# Shaping a minibinder against an ASCH domain

The surface covered by the binder ran along two exposed strand edges and onto a neighbouring hydrophobic patch flanked by helices. It belonged to the ASCH domain of mouse Activating signal cointegrator 1. The 64-residue minibinder laid a strand between those edges and set two helices over the patch. All structures and binding effects described here were computed, not measured.

Target sequence: LSMHQPWASLLVRGIKRVEGRSWYTPHRGRLWIAATGKRPSPQEVSELQATYRLLRGKDVEFPNDYPSGCLLGCVDLIDCLSQKQFQEQFPDISQ

Starting binder, the first working design: RHIDHRLFAQPPGSSLPADSPEVREAFYAERRALVEEAKTNPELRAALRRDFFGSGDDDDDDDQ

A model of the two together, with the target as the first chain:
């Protein structure tokens, strides 16, 4: 799964837990994450870290860097919800 | 481009299969608790939405 930084490293670290896509996958379990070649600005990194600090708490540990154009690591893909399922499960957030 | 699906993921290292009911239910319980907190916290709600709507590599309209 290819993803822009800084989101890609956040997903591999378990700080980011959800990714939105325009497609479905039946795949479950181990999934490799790769960072695209797009380099994030320091402002973009700072803003996203602030966002995830609200979600995860003050004690969250962010990666030291956000390398681009490389393979980062693995996650386990737990589920893939359609838009309908997402709206049913999380109506206040799904709009 | 529109986001039709939400992929839920976690770091590897669980002793349970990723598609097990226990793993899935724990994930959903955590998410529901965050949604409940977000009802009274607009900053948390915005952060939670940012997590759900993803990286923006399908597009880059996250400018505002």
């Amino acid at each position: 799964l290819s993803m822009h930084q800084p989101w890609a490293s956040l997903l591999v670290r378990g700080i980011k837990r959800v990714e939105g896509r325009s497609w479905y996958t039946p795949h479950r379990g181990r999934l490799w994450i790769a960072a695209t070649g797009k380099r994030p600005s320091p402002q973009e990194v700072s803003e996203l870290q602030a966002t995830y600090r609200l979600l995860r708490g003050k004690d969250v540990e962010f990666p030291n860097d956000y390398p681009s154009g490389c393979l980062l690591g693995c996650v386990d893909l737990i589920d893939c919800l359609s838009q309908k399922q997402f709206q049913e499960q999380f109506p206040d957030i799904s709009q | 481009r529109h986001i039709d699906h939400r992929l839920f993921a976690q770091p590897p290292g669980s002793s349970l299969p990723a598609d097990s009911p226990e793993v899935r239910e724990a994930f959903y319980a955590e998410r529901r608790a965050l949604v409940e907190e977000a009802k009274t916290n607009p900053e948390l709600r915005a952060a939670l939405r940012r997590d759900f709507f993803g990286s923006g590599d399908d597009d880059d309209d996250d400018d505002q």

## The acidic tail

The first mutant combined D to S at position 57, D to A at position 58 and D to Q at position 63. It was predicted to bind far better and became the working design. Binder residue 57 moved from target H4 to target R21, and residue 63, previously unattached, reached target W23. Shedding negative charge near target E19 may have helped, though no replacement was tested alone.

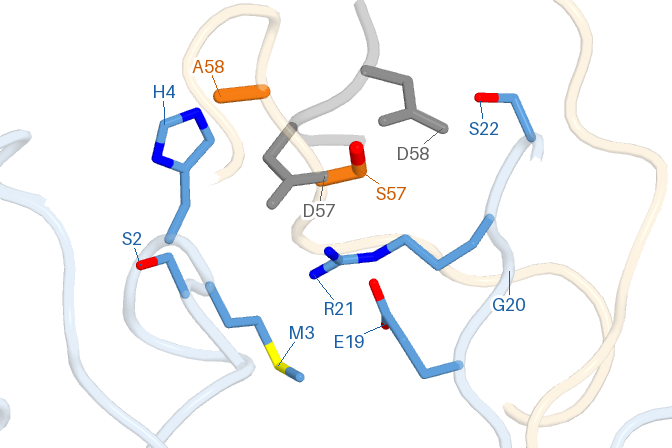
D to S at position 57 and D to A at position 58 near target H4, E19 and R21, with old side chains gray, new ones orange and target residues blue. The close-ups each come from a single predicted structure, whose polar contacts are dashed; the text goes by what most predictions agree on, which may be fewer bonds.

## The strand and its flanking loops

With R to M at position 6, F to I at position 8 and F to W at position 53, predicted binding was slightly worse, and the working design stood. The strand's backbone pairing survived, and binder W53 added contacts with target Q83 and I93. The smaller binder I8, however, no longer reached target L81 and F90, a possible cost.

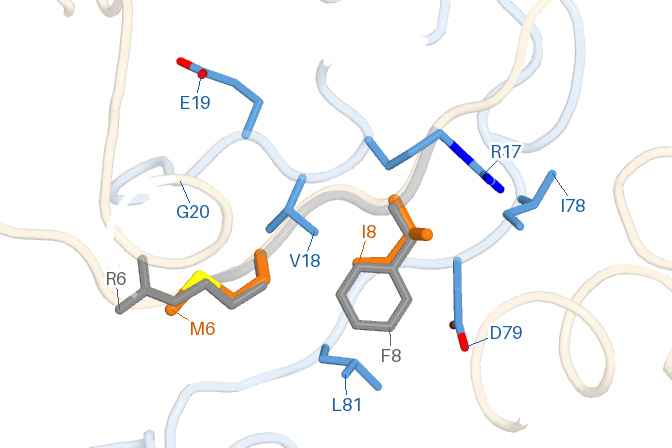
F to I at position 8 and R to M at position 6 beside target V18, I78 and L81.

A mutant carrying D to P at position 4 and Q to R at position 10 was predicted to bind worse and was dropped. Binder R10 gained a salt bridge to target D76. Proline, which lacks an amide hydrogen, lost position 4's backbone hydrogen bond to target R21, and binder I3 lost contact with target G20 and R21.

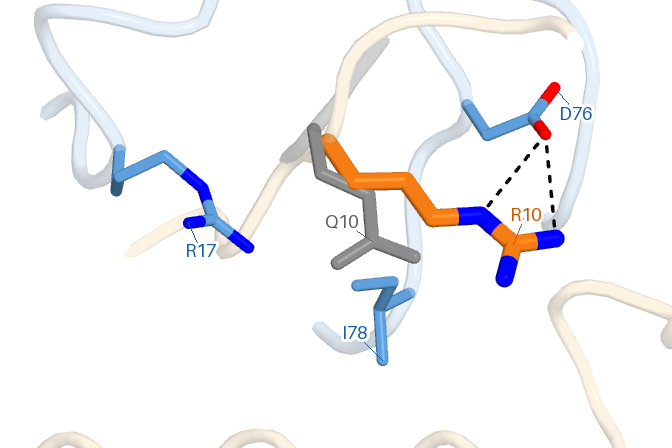
Q to R at position 10 beside target R17, D76 and I78.

Replacing I to S at position 3 and H to Y at position 5 gave slightly better predicted binding, and both were kept. Serine retained contact with target G20 but not R21. Tyrosine lay against target W23 and Y24 as histidine had, exchanging target L81 for S22. These shifts offered no clear explanation.

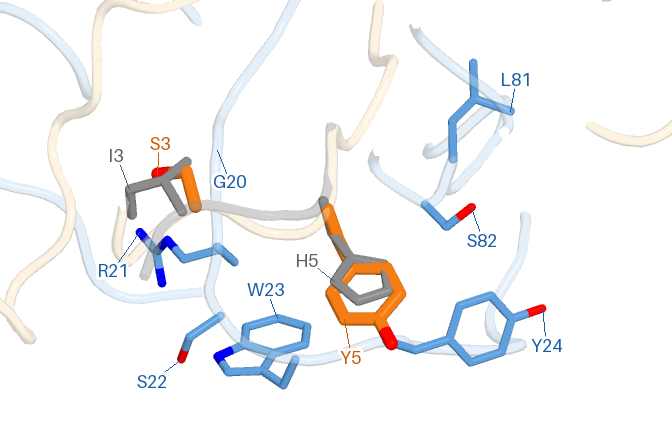
H to Y at position 5 and I to S at position 3 near target G20, W23 and Y24.

The next mutant joined Q to N at position 10, P to N at position 12, F to Q at position 27 and G to F at position 56. It was predicted to bind worse and was set aside. Binder N12 lost target R30, and binder F56 gave up glycine's backbone hydrogen bonds to target H4 and E19. Binder Q27 still met target R17 and I78, but probably covered them less well than an aromatic ring.

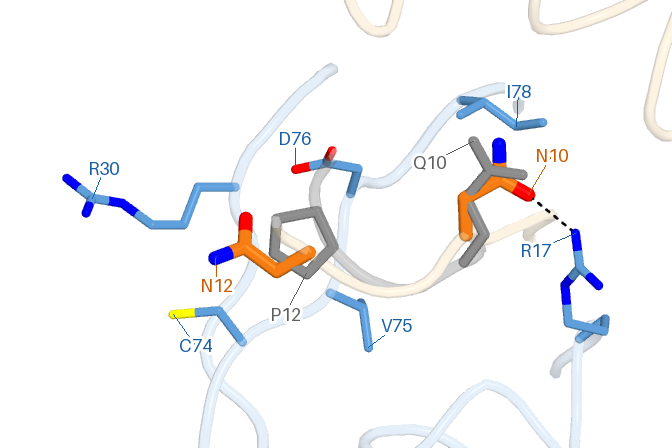
Q to N at position 10 and P to N at position 12 beside target R17, V75 and D76.

Q to V at position 10 with S to W at position 55 left predicted binding about the same, so neither was adopted. Valine preserved glutamine's contacts with target D76 and I78. Tryptophan only grazed target W7 and lost serine's hydrogen bonds to target E19 and G20, suggesting that those bonds were dispensable.

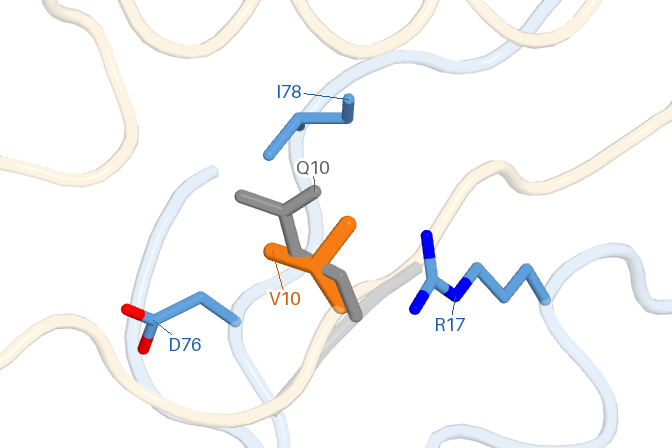
Q to V at position 10 beside target R17, D76 and I78.

## The helices and the adjoining strand

Together, R to G at position 31, R to I at position 49, D to Q at position 51 and S to Q at position 57 made predicted binding far worse, and the mutant was discarded. Glycine left target F90 almost untouched by position 31 and may have destabilized the helix. Binder I49 lost arginine's hydrogen bonds to the backbone of target I93 and Q95. Binder Q51 traded bonds to target R17 and Y52 for one to target R56.

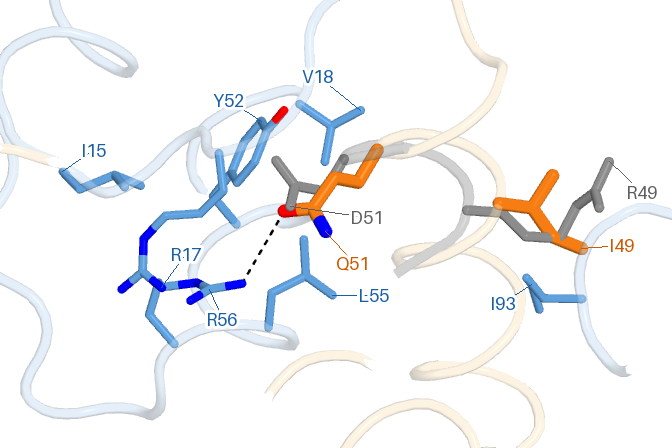
D to Q at position 51 and R to I at position 49 near target Y52, R56 and I93.

The mutant with Y to H at position 5, P to V at position 12 and V to A at position 23 was predicted to bind about as well as the working design, which stayed. Histidine still met target W23 and Y24, and valine kept proline's contacts with target R30, C74 and V75. Position 23 merely brushed target I78 in either form.

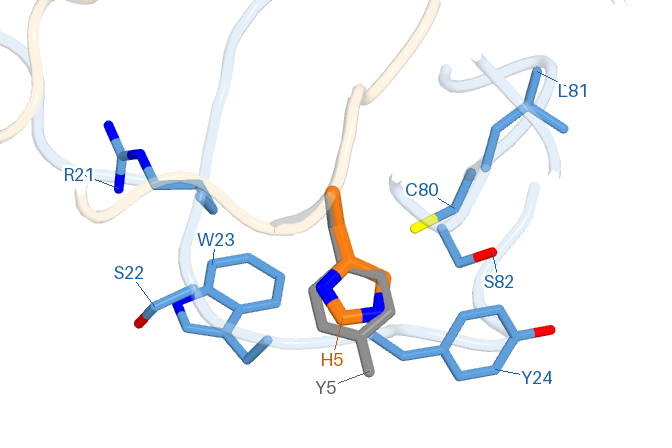
Y to H at position 5 beside target W23, Y24 and S82.

After A to H at position 9 and F to S at position 53, the binder was predicted to bind far worse, and neither replacement was kept. Alanine had rested against target V75, whereas histidine also reached target L11 and L77, perhaps crowding a polar ring into a hydrophobic recess. Serine lost phenylalanine's contacts with target F86 and S94. Either change could have been responsible.

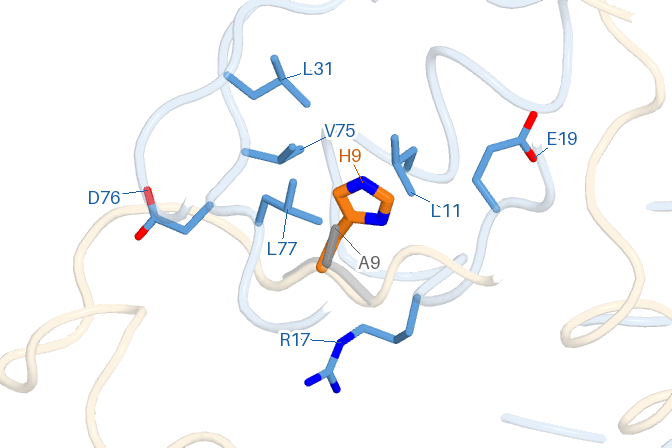
A to H at position 9 among target L11, V75 and L77.

Another mutant combined D to P at position 4, Y to H at position 5, R to Y at position 31 and S to L at position 55. Predicted to bind better, it became the working design. Binder R31 had held a positive charge close to target R56. Tyrosine instead hydrogen-bonded to that arginine and added contact with target V18, plausibly turning repulsion into attraction.

Binder P4 lost the backbone bond to target R21 but settled against target S22 and Q83, while binder L55 lost serine's hydrogen bonds. Position 31 offered the likeliest explanation, although it was not isolated.

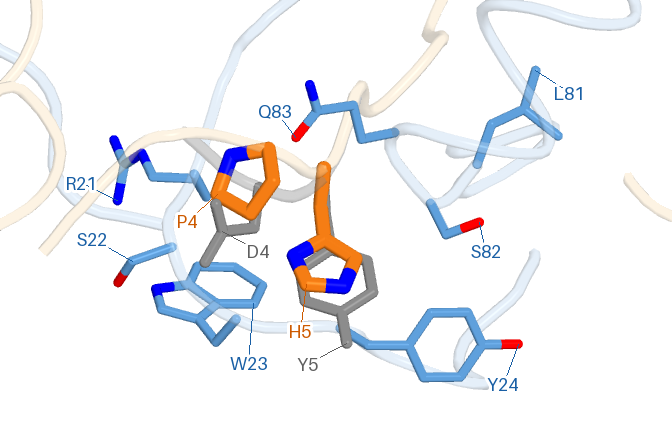
Y to H at position 5 and D to P at position 4 near target S22, W23 and Q83.

## The ends of the strand

R to H at position 6, paired with Q to R at position 10, gave far worse predicted binding and was rejected. Both positions kept their partners, so their own contacts did not explain the decline. Nearby, binder P4 lost its backbone bond to target Q83, and binder F8 withdrew from target F86.

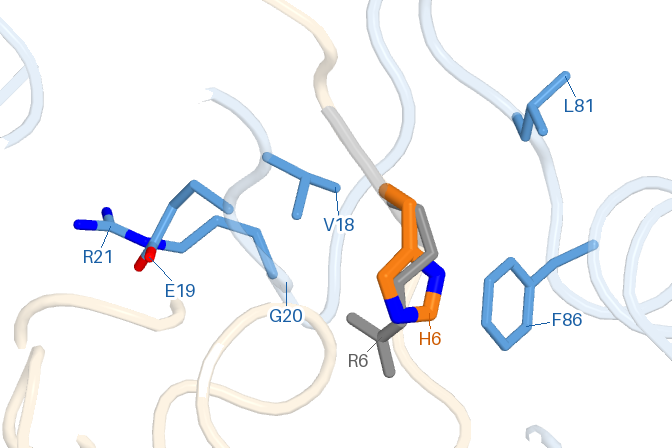
R to H at position 6 beside target V18, L81 and F86.

The next mutant restored starting residues through S to I at position 3, P to D at position 4, Y to R at position 31 and A to D at position 58. It was predicted to bind far worse and was not retained. Binder D4 regained its bond to target R21, and binder D58 found no stable partner. Binder R31 again faced target R56 and lost tyrosine's contacts with target R17 and V18, consistent with the proposed repulsion.

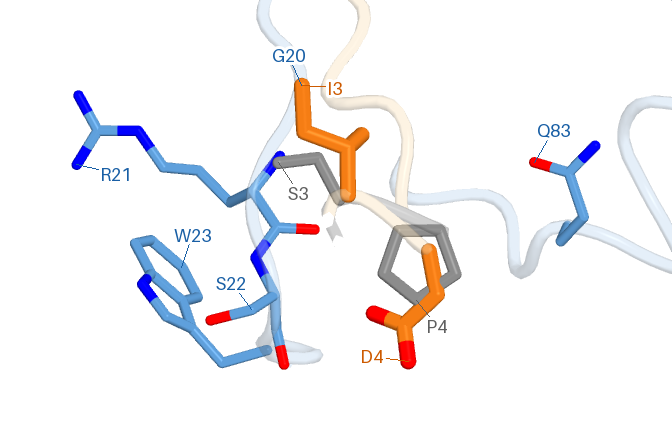
P to D at position 4 and S to I at position 3 near target G20, R21 and Q83.

When R to H at position 6 and Q to R at position 10 were joined by P to V at position 12, the mutant was predicted to bind worse than the working design, which remained in place. Binder F8 again lost target F86. This time binder R10 formed a salt bridge with target D76, and binder V12 reached target R30. Valine thus appeared to soften the pair's penalty.

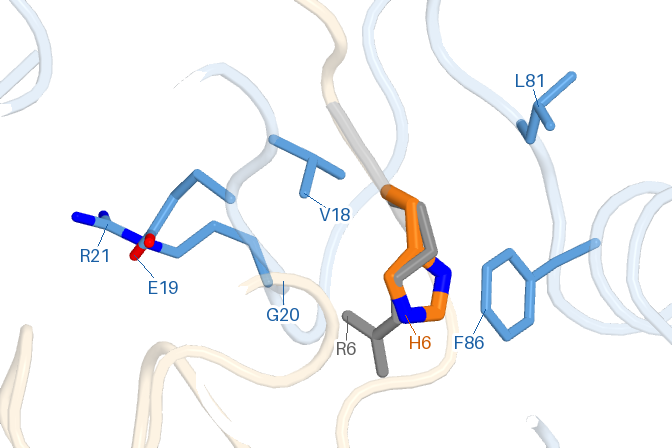
R to H at position 6 near target V18, E19 and F86.

## The hydrophobic patch

R to L at position 45 with F to Y at position 52 yielded a mutant predicted to bind far worse, and it was dropped. Leucine scarcely reached target I93, which arginine had contacted. Binder F52 had nestled among target V18, F86, F90 and I93. Of these, tyrosine kept only target F86, while hydrogen-bonding to target Q83 and S94. Its hydroxyl may have drawn the ring out of the nonpolar pocket.

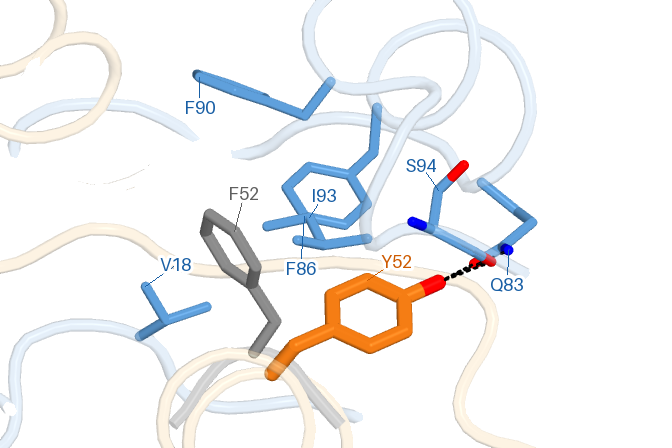
F to Y at position 52 among target V18, F86, F90 and I93.

## The whole interface

The best design was the mutant that introduced binder Y31, and it was predicted to bind far better than the start. It differed from the starting binder in carrying S3, P4, Y31, L55, S57, A58 and Q63.

Final sequence: RHSPHRLFAQPPGSSLPADSPEVREAFYAEYRALVEEAKTNPELRAALRRDFFGLGSADDDDQQ

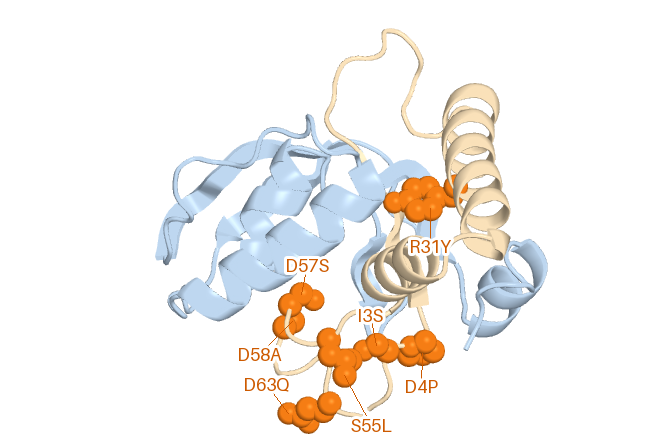
The final complex, with the target pale blue, the binder pale orange and side chains that differ from the start as orange spheres.

The predictions favored a strand at binder positions 5 to 10 that paired its backbone with both target edges. Along it they favored histidine or tyrosine at 5, arginine at 6, large hydrophobic residues at 7 and 8, a small one at 9, and glutamine or valine at 10. On the binder's helices, they favored an uncharged, hydrogen-bonding aromatic at 31, the polar contacts of R49 and D51, and phenylalanines at 52 and 53. A less acidic tail also fared better.

Because replacements came in groups, these preferences remained inferences. The predictions argued against positive charge beside target R56 and, in the binder, against bulk at 9, arginine at 10, a ring hydroxyl at 52 or a small polar residue at 53.